# Changing a minibinder against a Gordonia DUF222 protein

The target is a DUF222 domain-containing protein from Gordonia.

Target sequence: MTDTTEHDLPGTRQAFRDAIHSLIGRTRTLIERDNGATEPAWGDPLYTQLREYIAGAQGTGNGSHARSMPPVVLDAVDLCDQIDRTVRDWVSPINVTGTVGRLAWLEETQFRPQDVPVLKARTADLTWWAARARELLDPPRRWTLPNPCPACGTAKVYRPDSAGETVRQPALQIGRHGCECQHCRTFWPPERFGILAGAIGATPIASGE

Starting binder: QLPTESDRLWIEQGNFALRQWQKAIDFYERKMAANGGKLSPDDREDYESYRFQYPDLKAELRKIPGFKDQ

All structures and binding effects here are predicted by computer, not measured in a lab.

1. If you make F16Y in this binder, predicted binding to the target goes down. F16, on the binder's first helix, sits against a hydrophobic patch formed by target L145, I174, F193, L196 and A197. The tyrosine variant cannot be placed reliably, so its contacts are unknown, but burying a hydroxyl among these oily side chains is plausibly costly. The starting design remains the running best.

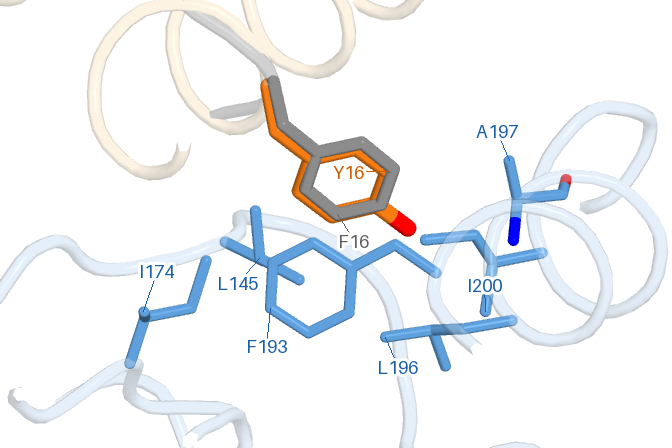
F16Y overlaid on the earlier pose near target L145, I174 and F193, with the old side chain gray, the new one orange and target residues blue. Only one of the repeated predictions is pictured each time, with dashes for its possible hydrogen bonds; the discussion ignores those that don't recur across predictions.

2. F27W on the binder: predicted binding flat versus the running best. F27, further along the first helix, has no lasting contact with the target, while the larger tryptophan reaches target P204 and I205. That extra contact brings no apparent benefit, and F27 stays.

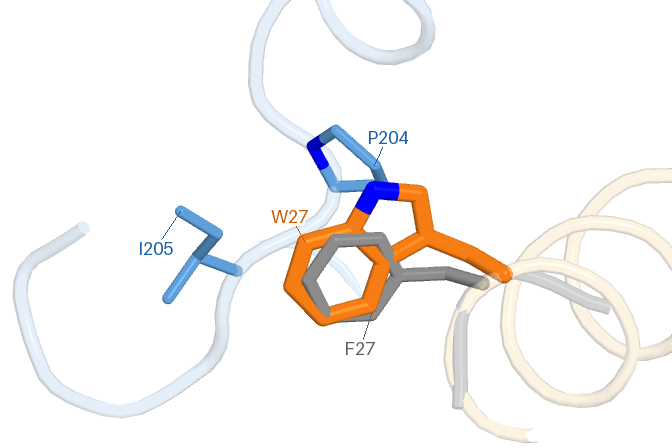
F27W beside target P204 and I205.

3. E60D has essentially no effect on modelled binding. Glutamate and aspartate at this second-helix position both lie against target W143, which suggests that the contact tolerates a side chain one carbon shorter. The change is not kept.

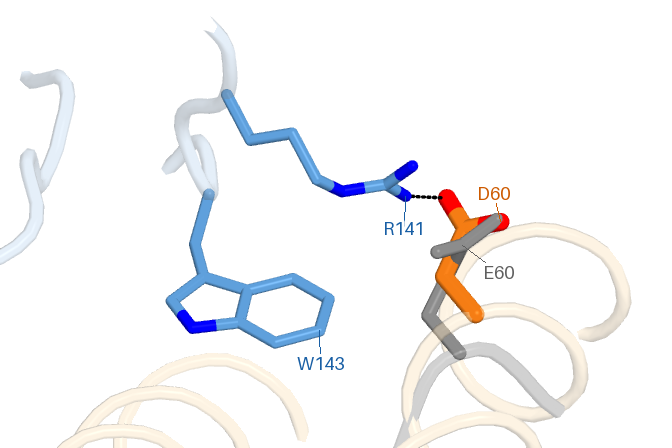
E60D with target R141 and W143.

4. Think of F27Y as a neutral change for predicted binding. Where phenylalanine has no steady partner, tyrosine only grazes target A206. As with tryptophan, enlarging the aromatic side chain here seems to offer little, so F27 remains.

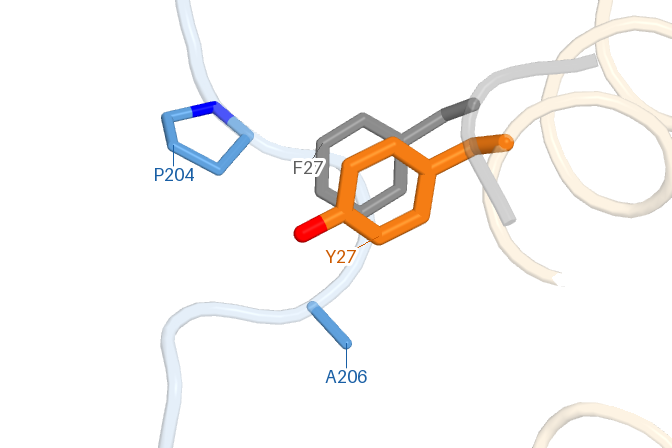
F27Y near target P204 and A206.

5. Against the running best, I64T is predicted to win on binding. I64, in a binder loop, rests on target W143, whereas the smaller, more polar threonine makes no steady target contact. Elsewhere, binder Q13 gains a hydrogen bond to the backbone of target G175 and leaves target F193, while binder W10 loses touch with G175. The benefit may come from this rearrangement, though the contacts do not settle it. I64T is carried forward.

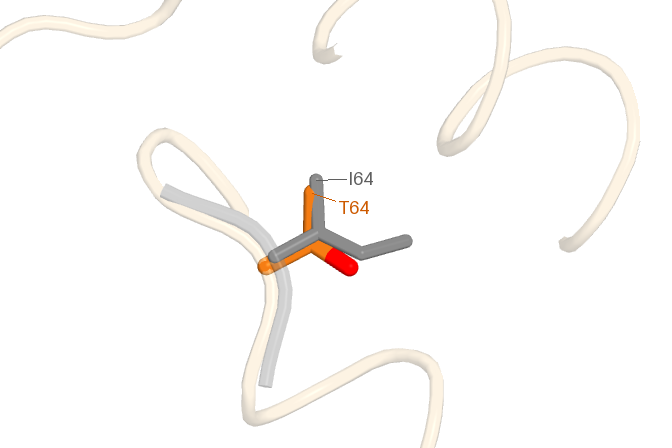
I64T, with the old binder overlaid on the new pose and no target residue close enough to draw.

6. If you make L61K, computed binding goes down. Leucine on the second helix leans on target W143, and so does lysine. Since the contact survives, the cost may lie in bringing a positive charge to a spot suited to an uncharged side chain. L61 stays.

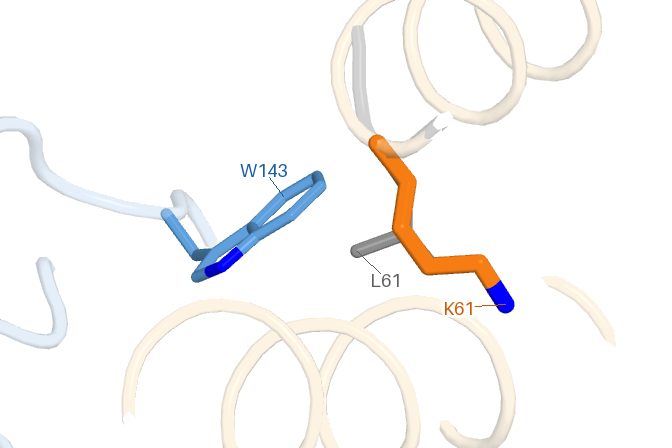
L61K beside target W143, with the old binder overlaid on the new pose.

7. Y50E on the binder leaves predicted binding about level with the running best. Y50, on the second helix, lies against target P146 and hydrogen-bonds to its backbone. Glutamate keeps the contact without the bond, suggesting that neither the bond nor the ring is essential. The change is set aside.

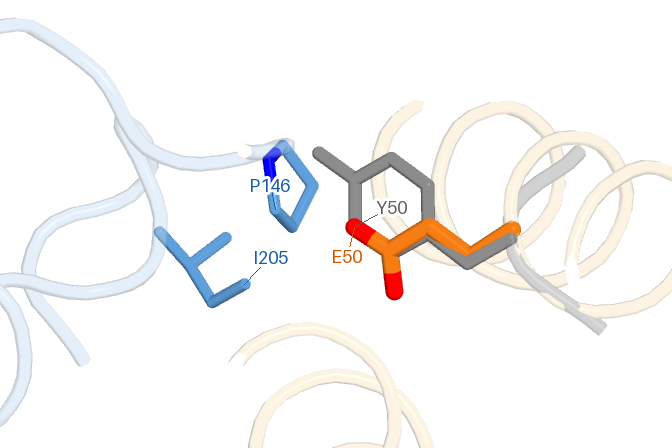
Y50E with target P146 and I205.

8. W21R is strongly unfavorable for modelled binding. W21, on the first helix, covers target L145 and P146 and donates a hydrogen bond to the backbone of target T144. With arginine, no dependable pose emerges. A flexible, charged side chain is probably a poor substitute for a flat ring on this nonpolar surface, and the change is dropped.

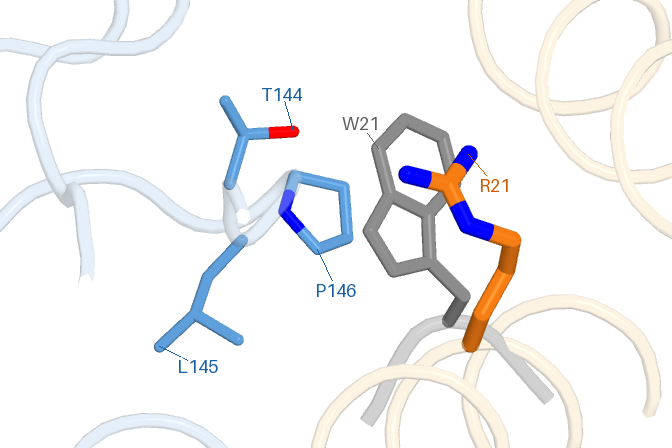
W21R overlaid on the earlier pose, with target T144, L145 and P146.

9. Think of Q20I as a large downgrade to predicted binding. Q20, on the first helix, touches target L145 and I200. Isoleucine keeps L145 but trades I200 for target P146. Although it is more hydrophobic, its shorter, branched shape may fit this space less well than glutamine's long chain. Q20 stays.

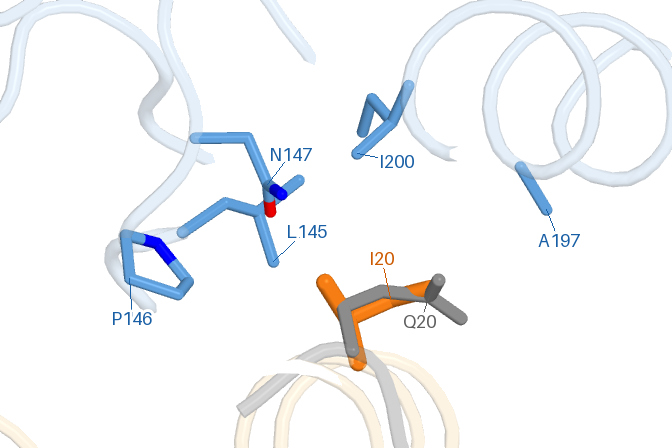
Q20I among target L145, P146, N147, A197 and I200.

10. Against the running best, Y50V likely ties on computed binding. Valine gives up tyrosine's contact and hydrogen bond with target P146 and only brushes target I205. Together with Y50E, this suggests that position 50 contributes little despite sitting at the interface. Y50 is retained.

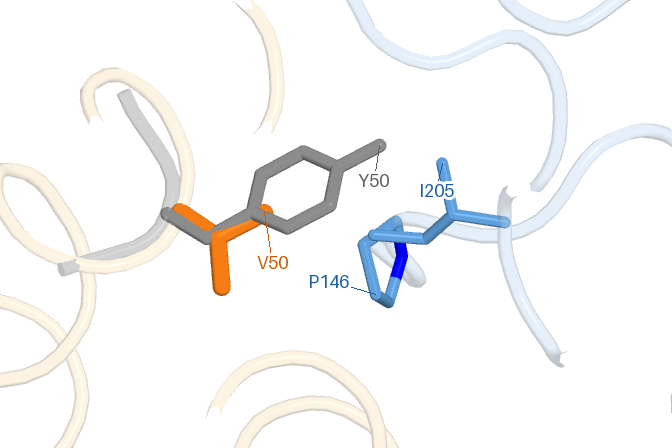
Y50V near target P146 and I205, with the old binder overlaid on the new pose.

11. If you make L57I, predicted binding stays put. Leucine on the second helix just skims target W143, and isoleucine settles more fully against it. The two are alike in size and hydrophobicity, which may be why the closer contact makes so little difference. L57 stays.

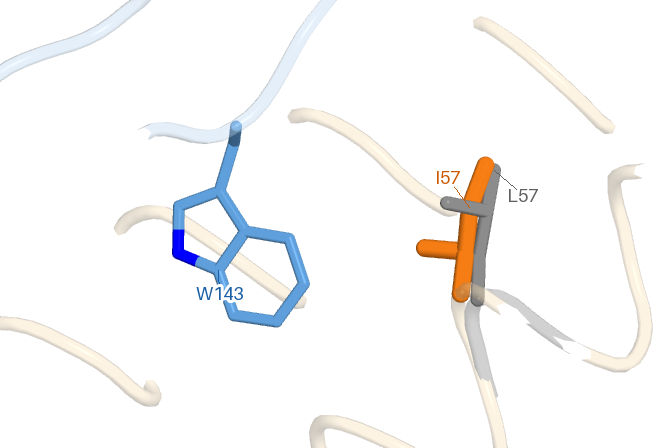
L57I beside target W143.

12. L61Q on the binder: expected binding flat versus the running best. Glutamine rests against target W143 as leucine does. A polar side chain is therefore tolerated, which points to charge or length as the likelier trouble with lysine. The change is not carried forward.

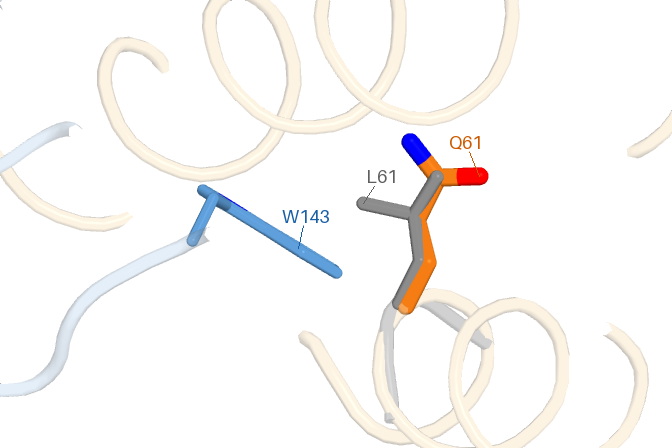
L61Q with target W143, the old binder superimposed on the new pose.

13. L61Y is strongly unfavorable for predicted binding. Tyrosine keeps leucine's contact with target W143, while binder L18 now reaches W143 too and binder Q13 meets target F193. These added contacts do not explain the loss. One possibility is that the bulky, rigid ring fits poorly where leucine and glutamine can adjust. L61 remains.

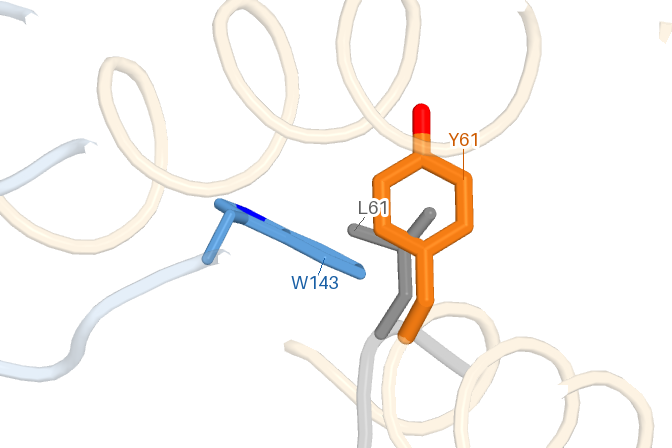
L61Y next to target W143, with the old binder overlaid on the new pose.

14. Think of E60G as a major downgrade to modelled binding. Glycine loses the contact with target W143 that both glutamate and aspartate provide. It also removes a negative charge and tends to loosen helices, so several effects could contribute. E60 stays.

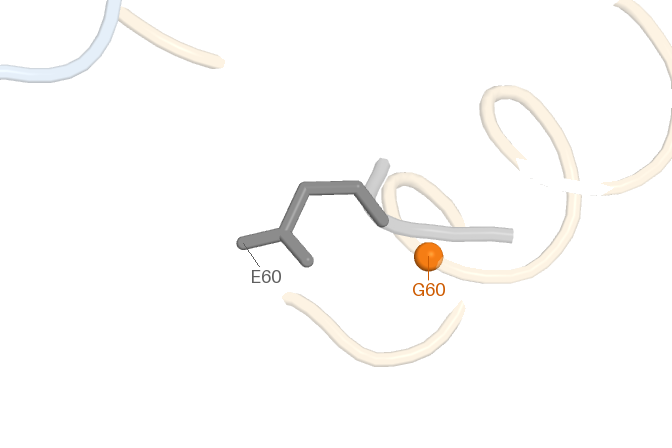
E60G, with the old binder superimposed on the new pose and no target residue near enough to show.

15. Against the running best, Q20S is predicted to lose heavily on binding. Glutamine's contacts with target L145 and I200 fade to light touches on those residues and on target P146 and N147. A small polar replacement and a branched hydrophobic one both fare badly, so glutamine's reach may be what matters. Q20 is kept.

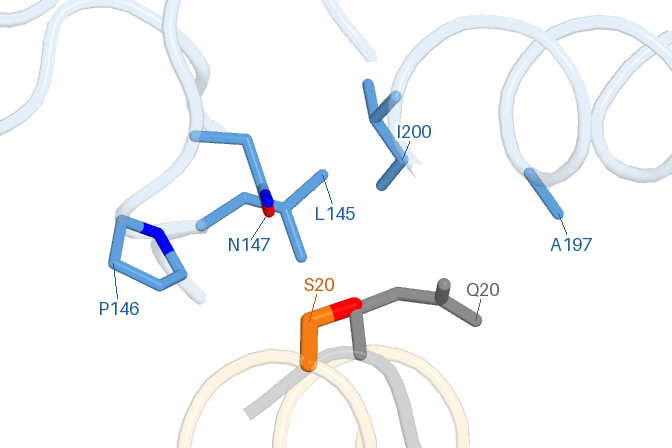
Q20S among target L145, P146, N147, A197 and I200.

16. If you make W21F, predicted binding goes up. Phenylalanine cannot form tryptophan's hydrogen bond to the backbone of target T144, but it keeps target L145 and P146 and adds target W143. The pose also shifts. Binder D7 moves its salt bridge from target R141 to R176, binder S6 gains a hydrogen bond to R176, and binder L9 meets target P190, while binder W10 leaves target R141 and R142. Read alongside W21R, this suggests that a hydrophobic ring matters more here than a hydrogen bond donor, and that the smaller ring may let the helix seat better. W21F joins I64T in the running best.

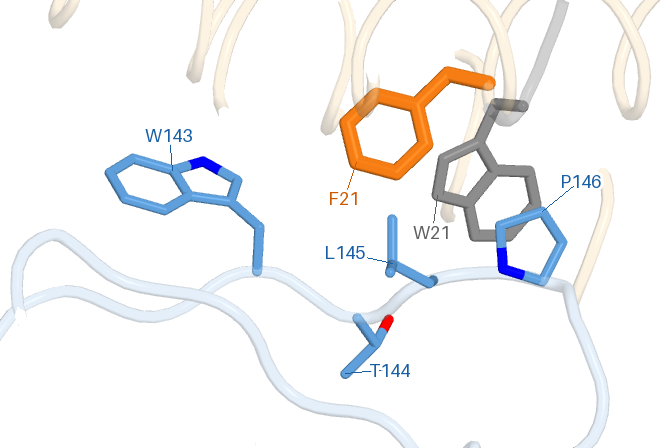
W21F with target W143, T144, L145 and P146.

17. T4D on the binder sends computed binding far below the running best. T4, in the loop before the first helix, lightly touches target R176. Aspartate makes no steady target contact despite the nearby positive charge, and binder Q13 gains a contact with target I174. These small differences do not account for so large a drop. T4 stays.

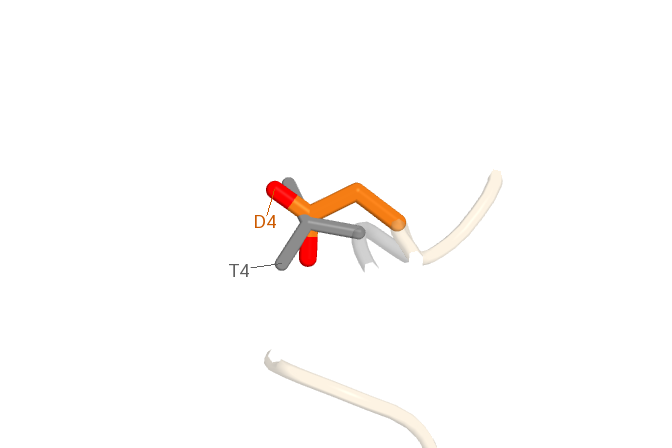
T4D, with the old binder overlaid on the new pose and no target residue within drawing range.

18. Q13M has no clear effect on predicted binding. Q13, on the first helix, lies against target P190 and F193. Methionine keeps both and adds target I174 and G178. Either long, flexible side chain seems to serve, and the change is not kept.

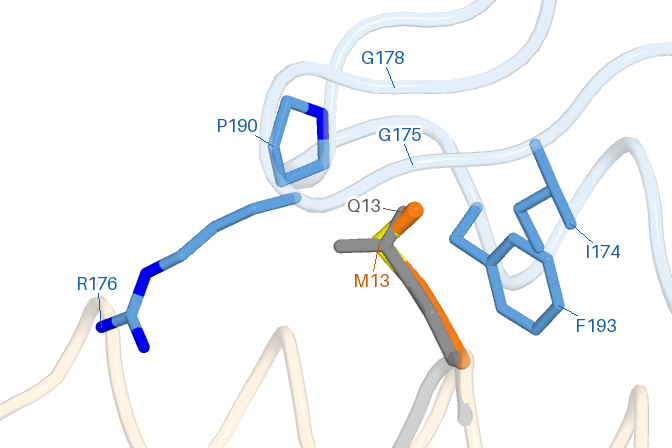
Q13M among target I174, G178, P190 and F193.

The best design overall is I64T+W21F, which is predicted to bind far better than the starting binder and has a confidently modelled interface.

Final binder: QLPTESDRLWIEQGNFALRQFQKAIDFYERKMAANGGKLSPDDREDYESYRFQYPDLKAELRKTPGFKDQ

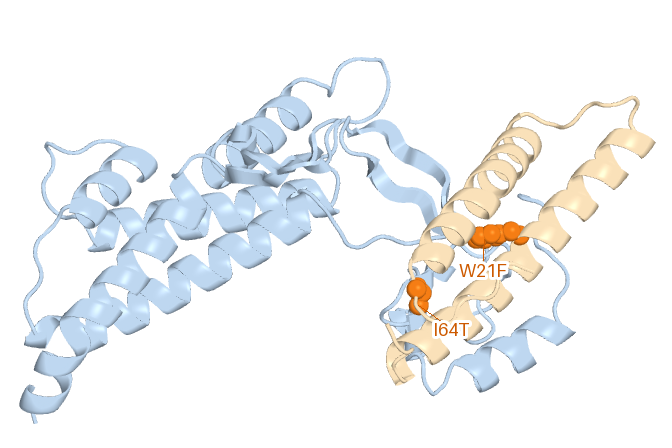
The whole final complex, with the target pale blue, the binder pale orange and the side chains from I64T+W21F as orange spheres.

The predictions favor a binder whose first helix covers the target's nonpolar surface around W143, L145, P146, F193 and I200. Phenylalanine is the preferred residue among those tried at binder positions 16 and 21, and glutamine at 20, probably for its reach. Binder W10 also rests on target W143, as do L57 and E60 from the second helix. Position 57 accepts leucine or isoleucine, and 60 accepts either acidic residue. Nearby, 61 does best with a medium-sized, uncharged side chain, and threonine is favored over isoleucine at 64.

Around this core, the final model pairs binder acids with the target's basic residues: D7 with R176, D42 and E45 with R168, D46 with K156 and R168, and D56 and E60 with R141. The trials do not isolate the worth of these salt bridges.

The predictions argue against tyrosine at binder position 16, arginine at 21, a short or branched residue at 20, glycine at 60, lysine or tyrosine at 61, and aspartate at 4. Positions 13, 27 and 50 tolerate the changes tried, and extra contact alone is no guarantee of better predicted binding.